Mutating a minibinder against phosphoribosylglycinamide formyltransferase 1

The starting design is a 66-residue minibinder that meets its target, phosphoribosylglycinamide formyltransferase 1 from Actinomycetota, with a helix, a loop and a strand. All structures and binding effects described here are computed, not measured.

Target sequence: MRIAVLASGSGTILQAMIEASIPIQLVVTDRQCTAETIATHNNITLIRVERNSYGKDFDRDTYTCEVRDALIDHKIDLIAMAGFGTILNKPIYDDFSNRILNTHPSLLPSFPGWHAVEEALEYGVK

Starting design: MRRYHVEAESREGVERMDLDERELRRYLERRFGELIALLVMAAMIGAEVPVAEGELNGVRIRIELE

The binder's second helix lies against a largely nonpolar patch that includes target Met1, Ile3, Ile13, Met17 and Ile22. Its third strand runs beside target Asn102 to His104, joined by backbone hydrogen bonds. Each variant mutates the incumbent, the best design so far, and is compared with it.

Problem. Binder Leu39, in the second helix, rests against target Ile3, Met17 and Ile22, while Glu55, in the third strand, grazes target Asn98 to Ile100. Is binding preserved in the p.Leu39Arg, p.Glu55Arg variant?

Solution. No, predicted binding is greatly reduced, and no reliable placement emerges. Burying arginine's charge among nonpolar side chains is a likely cause, though either mutation could contribute.

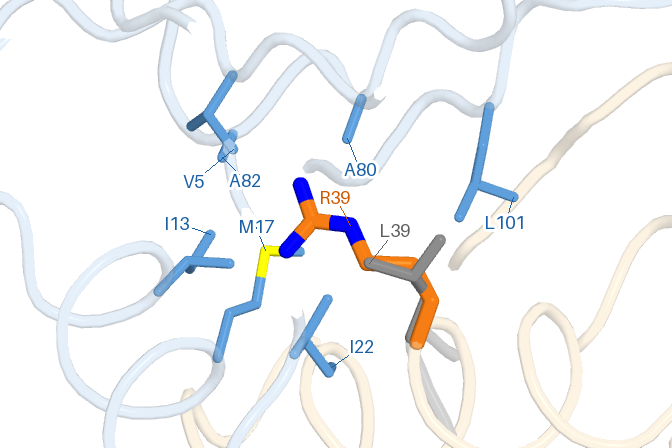
p.Leu39Arg, overlaid on the earlier pose near target Met17 and Ile22, with the old side chain gray, the new one orange and target residues blue. Each close-up shows one of several predicted models, with close polar atoms joined by dashes; the discussion ignores those that don't recur across predictions.

Problem. Binder Glu53, in the third strand, makes a backbone hydrogen bond with target Asn102 and both touches and hydrogen-bonds to His104. Arg62, in the fourth strand, skims target His104 and Leu107. Would p.Glu53Ile with p.Arg62Met hurt the binder's grip?

Solution. Yes, the pair is predicted to weaken binding. Ile53 only brushes target Leu101 and Asn102, Met62 meets target Trp114, and binder Val49 leaves target Ile13 and Thr103. Losing the hydrogen bonds at position 53 may outweigh the new contact.

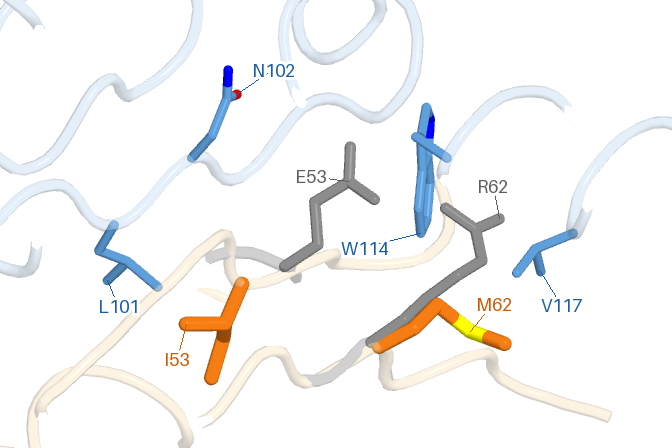
p.Glu53Ile and p.Arg62Met with target Asn102 and Trp114, the old binder overlaid on the new pose.

Problem. In the second helix, binder Leu35 touches target Met1 and Ile3, and Ala47 touches target Thr12 and Ile13. Does the p.Leu35Val, p.Ala47Thr variant outperform the incumbent?

Solution. No, it is predicted to underperform badly, despite new backbone hydrogen bonds to target Asn98 through Ile100. Val35 hardly reaches its partners, while Thr47 keeps its own. Both side chains branch at the beta carbon, which helices tend to disfavor, and either could be responsible.

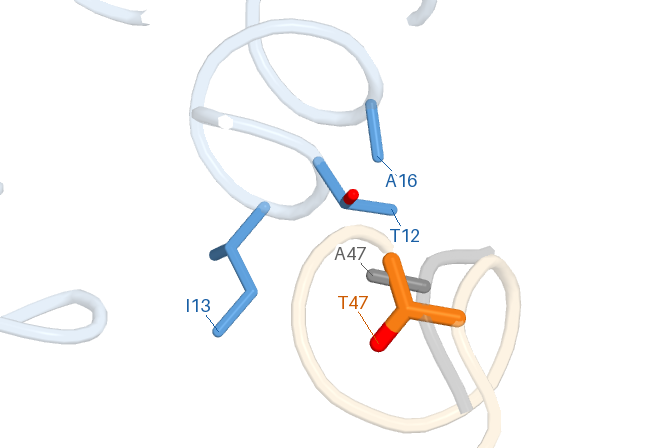
p.Ala47Thr beside target Thr12, Ile13 and Ala16.

Problem. Binder Ala42, in the second helix, sits against target Met17. Does p.Ala42Phe make a better or a worse binder?

Solution. A much worse one in the prediction, with no dependable bound arrangement. The aromatic ring probably cannot fit where a methyl group lies against the target's helix.

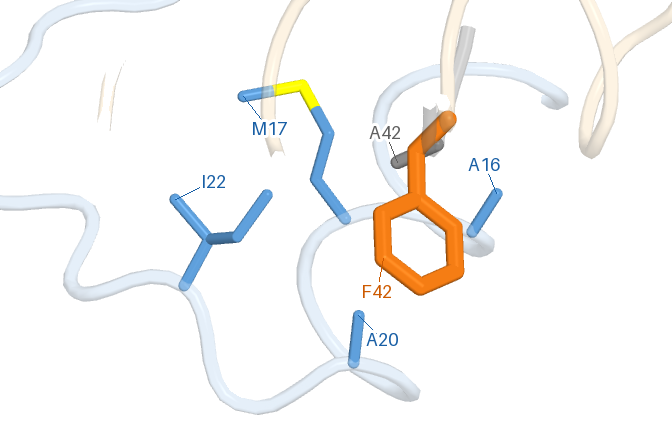
p.Ala42Phe among target Ala16, Met17, Ala20 and Ile22.

Problem. Binder Ala42 contacts target Met17, and Arg62 lies at the edge of target His104 and Leu107. Where does the p.Ala42Asn, p.Arg62Ile variant land relative to the incumbent?

Solution. Far below it in predicted binding, and its position on the target is unresolved. Asparagine is larger than alanine as well as polar, so crowding may again be the trouble, although p.Arg62Ile could share the blame.

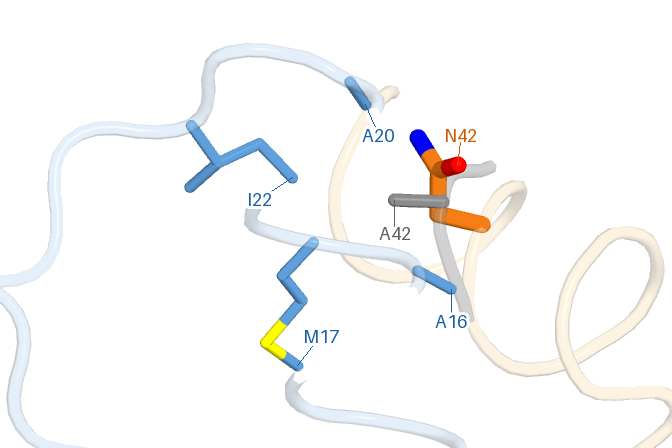
p.Ala42Asn near target Met17 and Ala20.

Problem. Binder Ile36, in the second helix, leans on target Met1. Is binding preserved in the p.Ile36Leu variant?

Solution. No, predicted binding is reduced. Leu36 contacts target Leu78 in place of Met1. The two side chains match in size and greasiness, so shape seems to matter here.

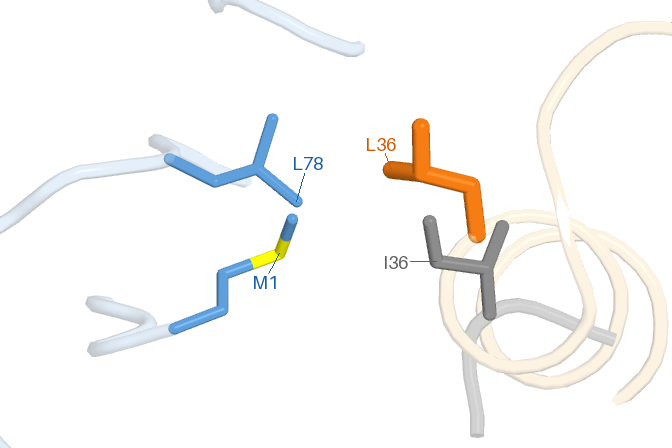
p.Ile36Leu with target Met1 and Leu78.

Problem. Binder Leu56, in the third strand, lies against target Arg99. Would p.Leu56Ala hurt the binder's grip?

Solution. Yes, it is expected to weaken binding sharply. Ala56 only skims target Asn98. Binder Ala43 gains contact with target Thr103, but Val49 and Val51 lose target His104, backbone hydrogen bond included. Leucine may anchor the whole strand through its fit against the hydrocarbon stem of Arg99.

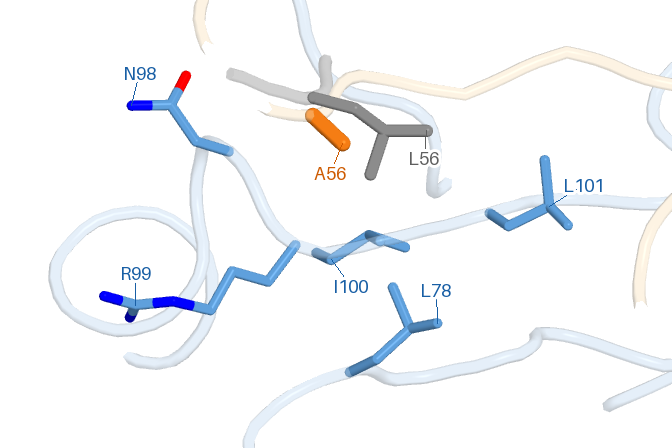
p.Leu56Ala near target Asn98, Arg99 and Leu101.

Problem. Binder Leu35 covers target Met1 and Ile3, and Leu56 meets target Arg99. Does the p.Leu35Asp, p.Leu56Ile variant outperform the incumbent?

Solution. No, it falls far short in the prediction. Asp35 scarcely touches target Met1, and Ile56 only grazes target Asn98 and Leu101. A charge suits the nonpolar patch poorly, and isoleucine may lack leucine's reach, but the two effects cannot be separated.

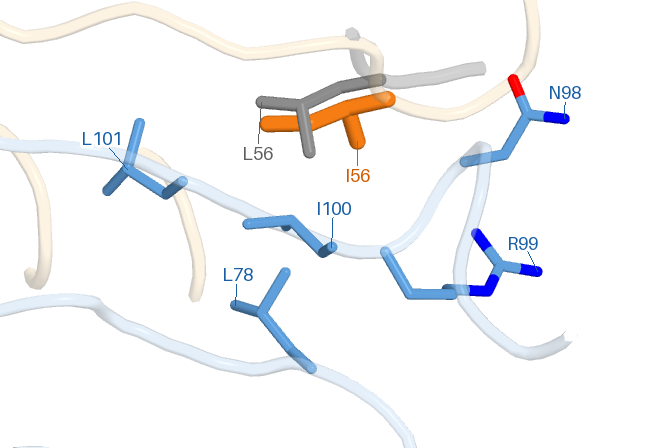
p.Leu56Ile beside target Asn98, Arg99 and Leu101.

Problem. Binder Leu38, in the second helix, touches target Ile22, and Glu53 hydrogen-bonds with target Asn102 and His104. Does p.Leu38Phe with p.Glu53Arg make a better or a worse binder?

Solution. A far worse binder, as modelled, with no trustworthy pose. Phenylalanine may crowd the helix contact, and arginine removes the carboxylate that can accept a hydrogen bond from histidine. Either might be enough.

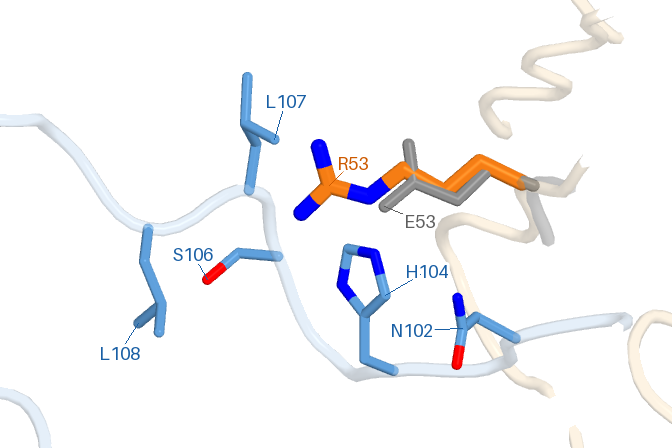
p.Glu53Arg, overlaid on the earlier pose near target Asn102 and His104.

Problem. Binder Ala47 nestles against target Thr12 and Ile13. Where does the p.Ala47Ile variant land relative to the incumbent?

Solution. Far below it, by prediction. Ile47 keeps both partners, but binder Val49 loses target His104. The added bulk may nudge the neighboring loop out of place.

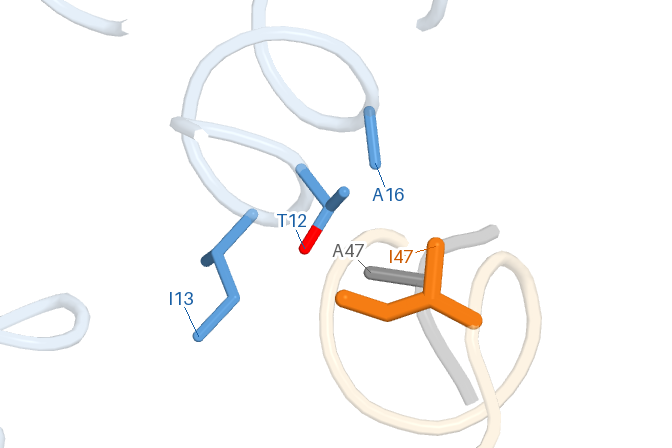
p.Ala47Ile against target Thr12 and Ile13.

Problem. Valine is a smaller step up from binder Ala47, the neighbor of target Thr12 and Ile13. Is binding preserved in the p.Ala47Val variant?

Solution. No, computed binding drops steeply. The contacts are unchanged and do not explain the loss. Threonine, isoleucine and valine are all larger than alanine and beta-branched, so the position may tolerate bulk or branching poorly.

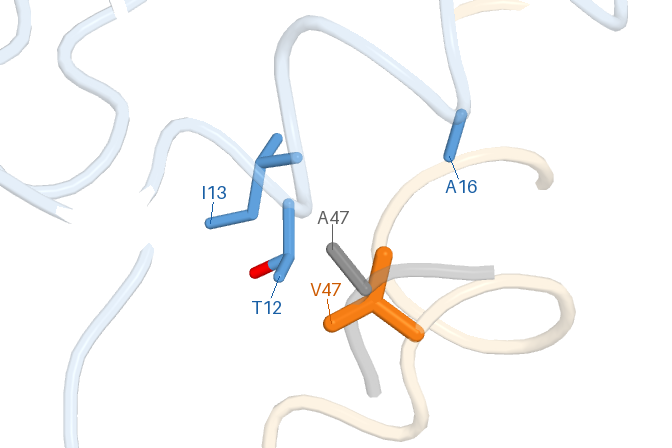
p.Ala47Val next to target Thr12, Ile13 and Ala16.

Problem. Binder Ala8, in the first strand, has no lasting contact with the target, while Ala42 touches target Met17. Would p.Ala8Val with p.Ala42Leu hurt the binder's grip?

Solution. Yes, predicted binding weakens greatly, and no convincing complex forms. An effect of Val8 on the fold cannot be excluded, but aromatic, polar and aliphatic replacements at position 42 all accompany the same result, which points to a lack of room.

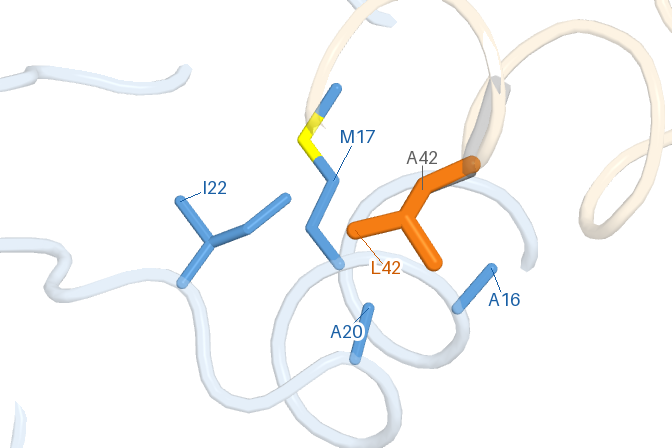
p.Ala42Leu, overlaid on the earlier pose near target Met17 and Ala20.

Problem. Binder Glu53 pairs its backbone with target Asn102 and hydrogen-bonds to His104. Does the p.Glu53Asp variant outperform the incumbent?

Solution. Yes, it is predicted to outperform, and it becomes the incumbent. Asp53 keeps the existing contacts and adds a hydrogen bond to target Asn102. Being a methylene shorter, it probably holds the carboxylate where both partners can reach it, a group that neither isoleucine nor arginine offers.

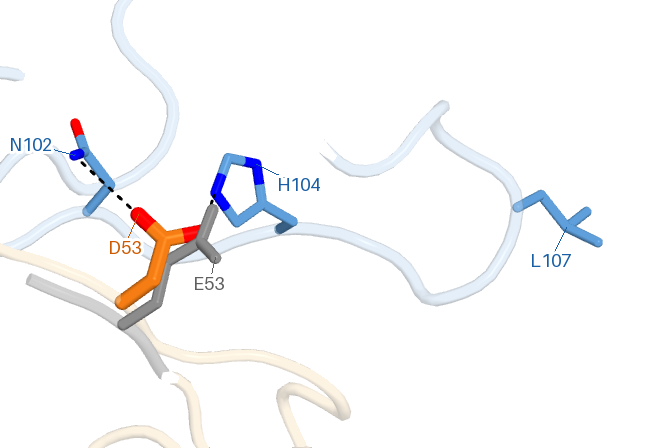
p.Glu53Asp with target Asn102, His104 and Leu107.

Problem. Binder Val51, in the third strand, touches target His104 and shares a backbone hydrogen bond with it. Does p.Val51His make the incumbent, now carrying Asp53, a better or a worse binder?

Solution. A much worse binder, the prediction says. His51 keeps both interactions, and binder Glu55 even gains backbone bonds to target Arg99 and Ile100, so the contacts leave the result unexplained. Valine's preference for strands may be what is missed.

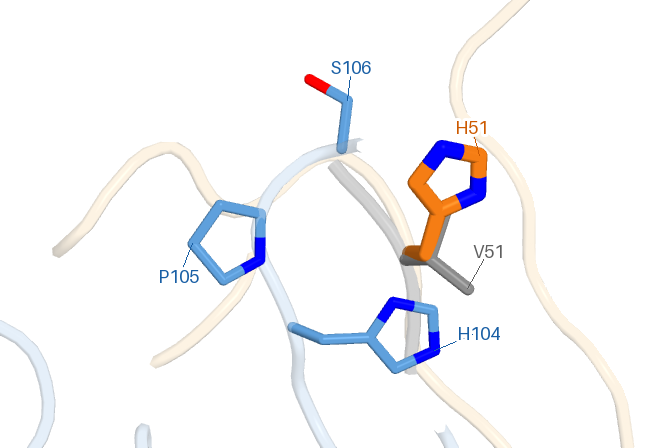
p.Val51His beside target His104, Pro105 and Ser106.

Problem. In the incumbent, binder Leu39 is surrounded by target Ile3, Met17, Ile22 and Leu101. Where does the p.Leu39Gln variant land?

Solution. Far below the incumbent in predicted binding, without a credible docking position. Glutamine is close to leucine in size, but its amide would find few hydrogen-bond partners here. Together with the arginine variant, this suggests the site needs a nonpolar side chain.

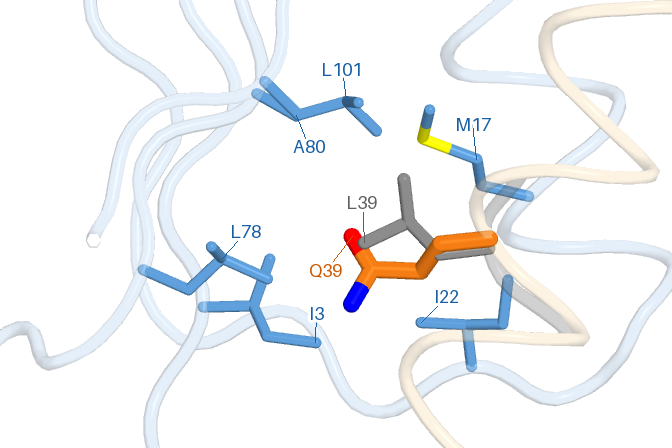
p.Leu39Gln, overlaid on the earlier pose among target Ile3, Met17, Ile22 and Leu101.

Problem. Binder Ala52, in the third strand, lightly touches target Asn102 and Thr103. Gly58, in the following loop, hydrogen-bonds through its backbone to target Asn98. Is binding preserved in the p.Ala52Val, p.Gly58Asn variant?

Solution. Preserved and improved in the prediction, so both mutations join Asp53 in the incumbent. Val52 remains a light contact, while Asn58 keeps the backbone bond and adds another hydrogen bond to target Asn98. Binder Asn57 also bonds to Asn98, and Leu56 gains target Leu101 as Val40 loses it. Valine may steady the strand and asparagine secure the loop, but neither is tested alone.

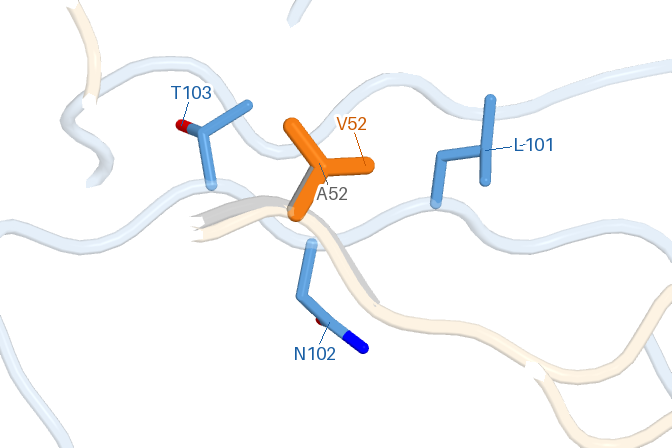
p.Ala52Val near target Leu101, Asn102 and Thr103.

The best design overall carries p.Ala52Val, p.Glu53Asp and p.Gly58Asn. It is predicted to bind far better than the starting design, with a confidently modelled interface.

Final design: MRRYHVEAESREGVERMDLDERELRRYLERRFGELIALLVMAAMIGAEVPVVDGELNNVRIRIELE

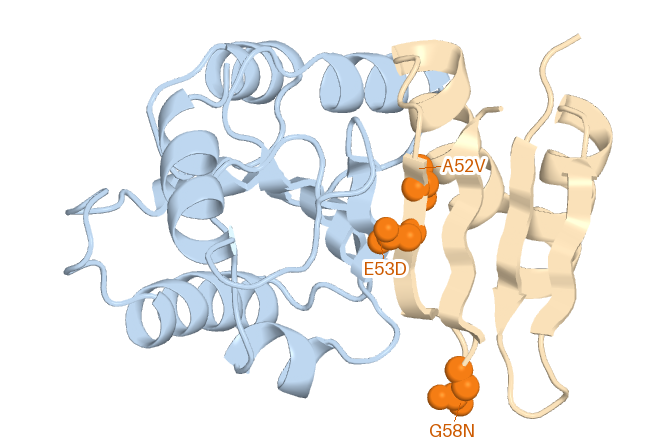
The final complex, with the target pale blue, the binder pale orange and the side chains that differ from the start as orange spheres.

Against the target's nonpolar patch, the predictions favor a closely fitted helix. Binder Leu39 sits at its center, touching target Ile3, Met17, Ile22 and Ala80, and Ile36 is preferred to leucine beside target Met1. Leu35 and Leu38 flank this core, though they are only ever changed alongside other residues. Binder positions 42 and 47, facing target Met17, Thr12 and Ile13, do best as alanine.

Along target Asn98 to His104, the predictions favor backbone pairing supported by short polar side chains: binder Asp53 for target Asn102 and His104, and Asn58, introduced together with Val52, for target Asn98. Binder Val51 suits target His104, and Leu56 suits target Arg99 and Leu101. The changes to avoid, as modelled, are polarity or charge at binder position 39, extra bulk at 42 or 47, histidine at 51, and shortening or reshaping the leucine at 56.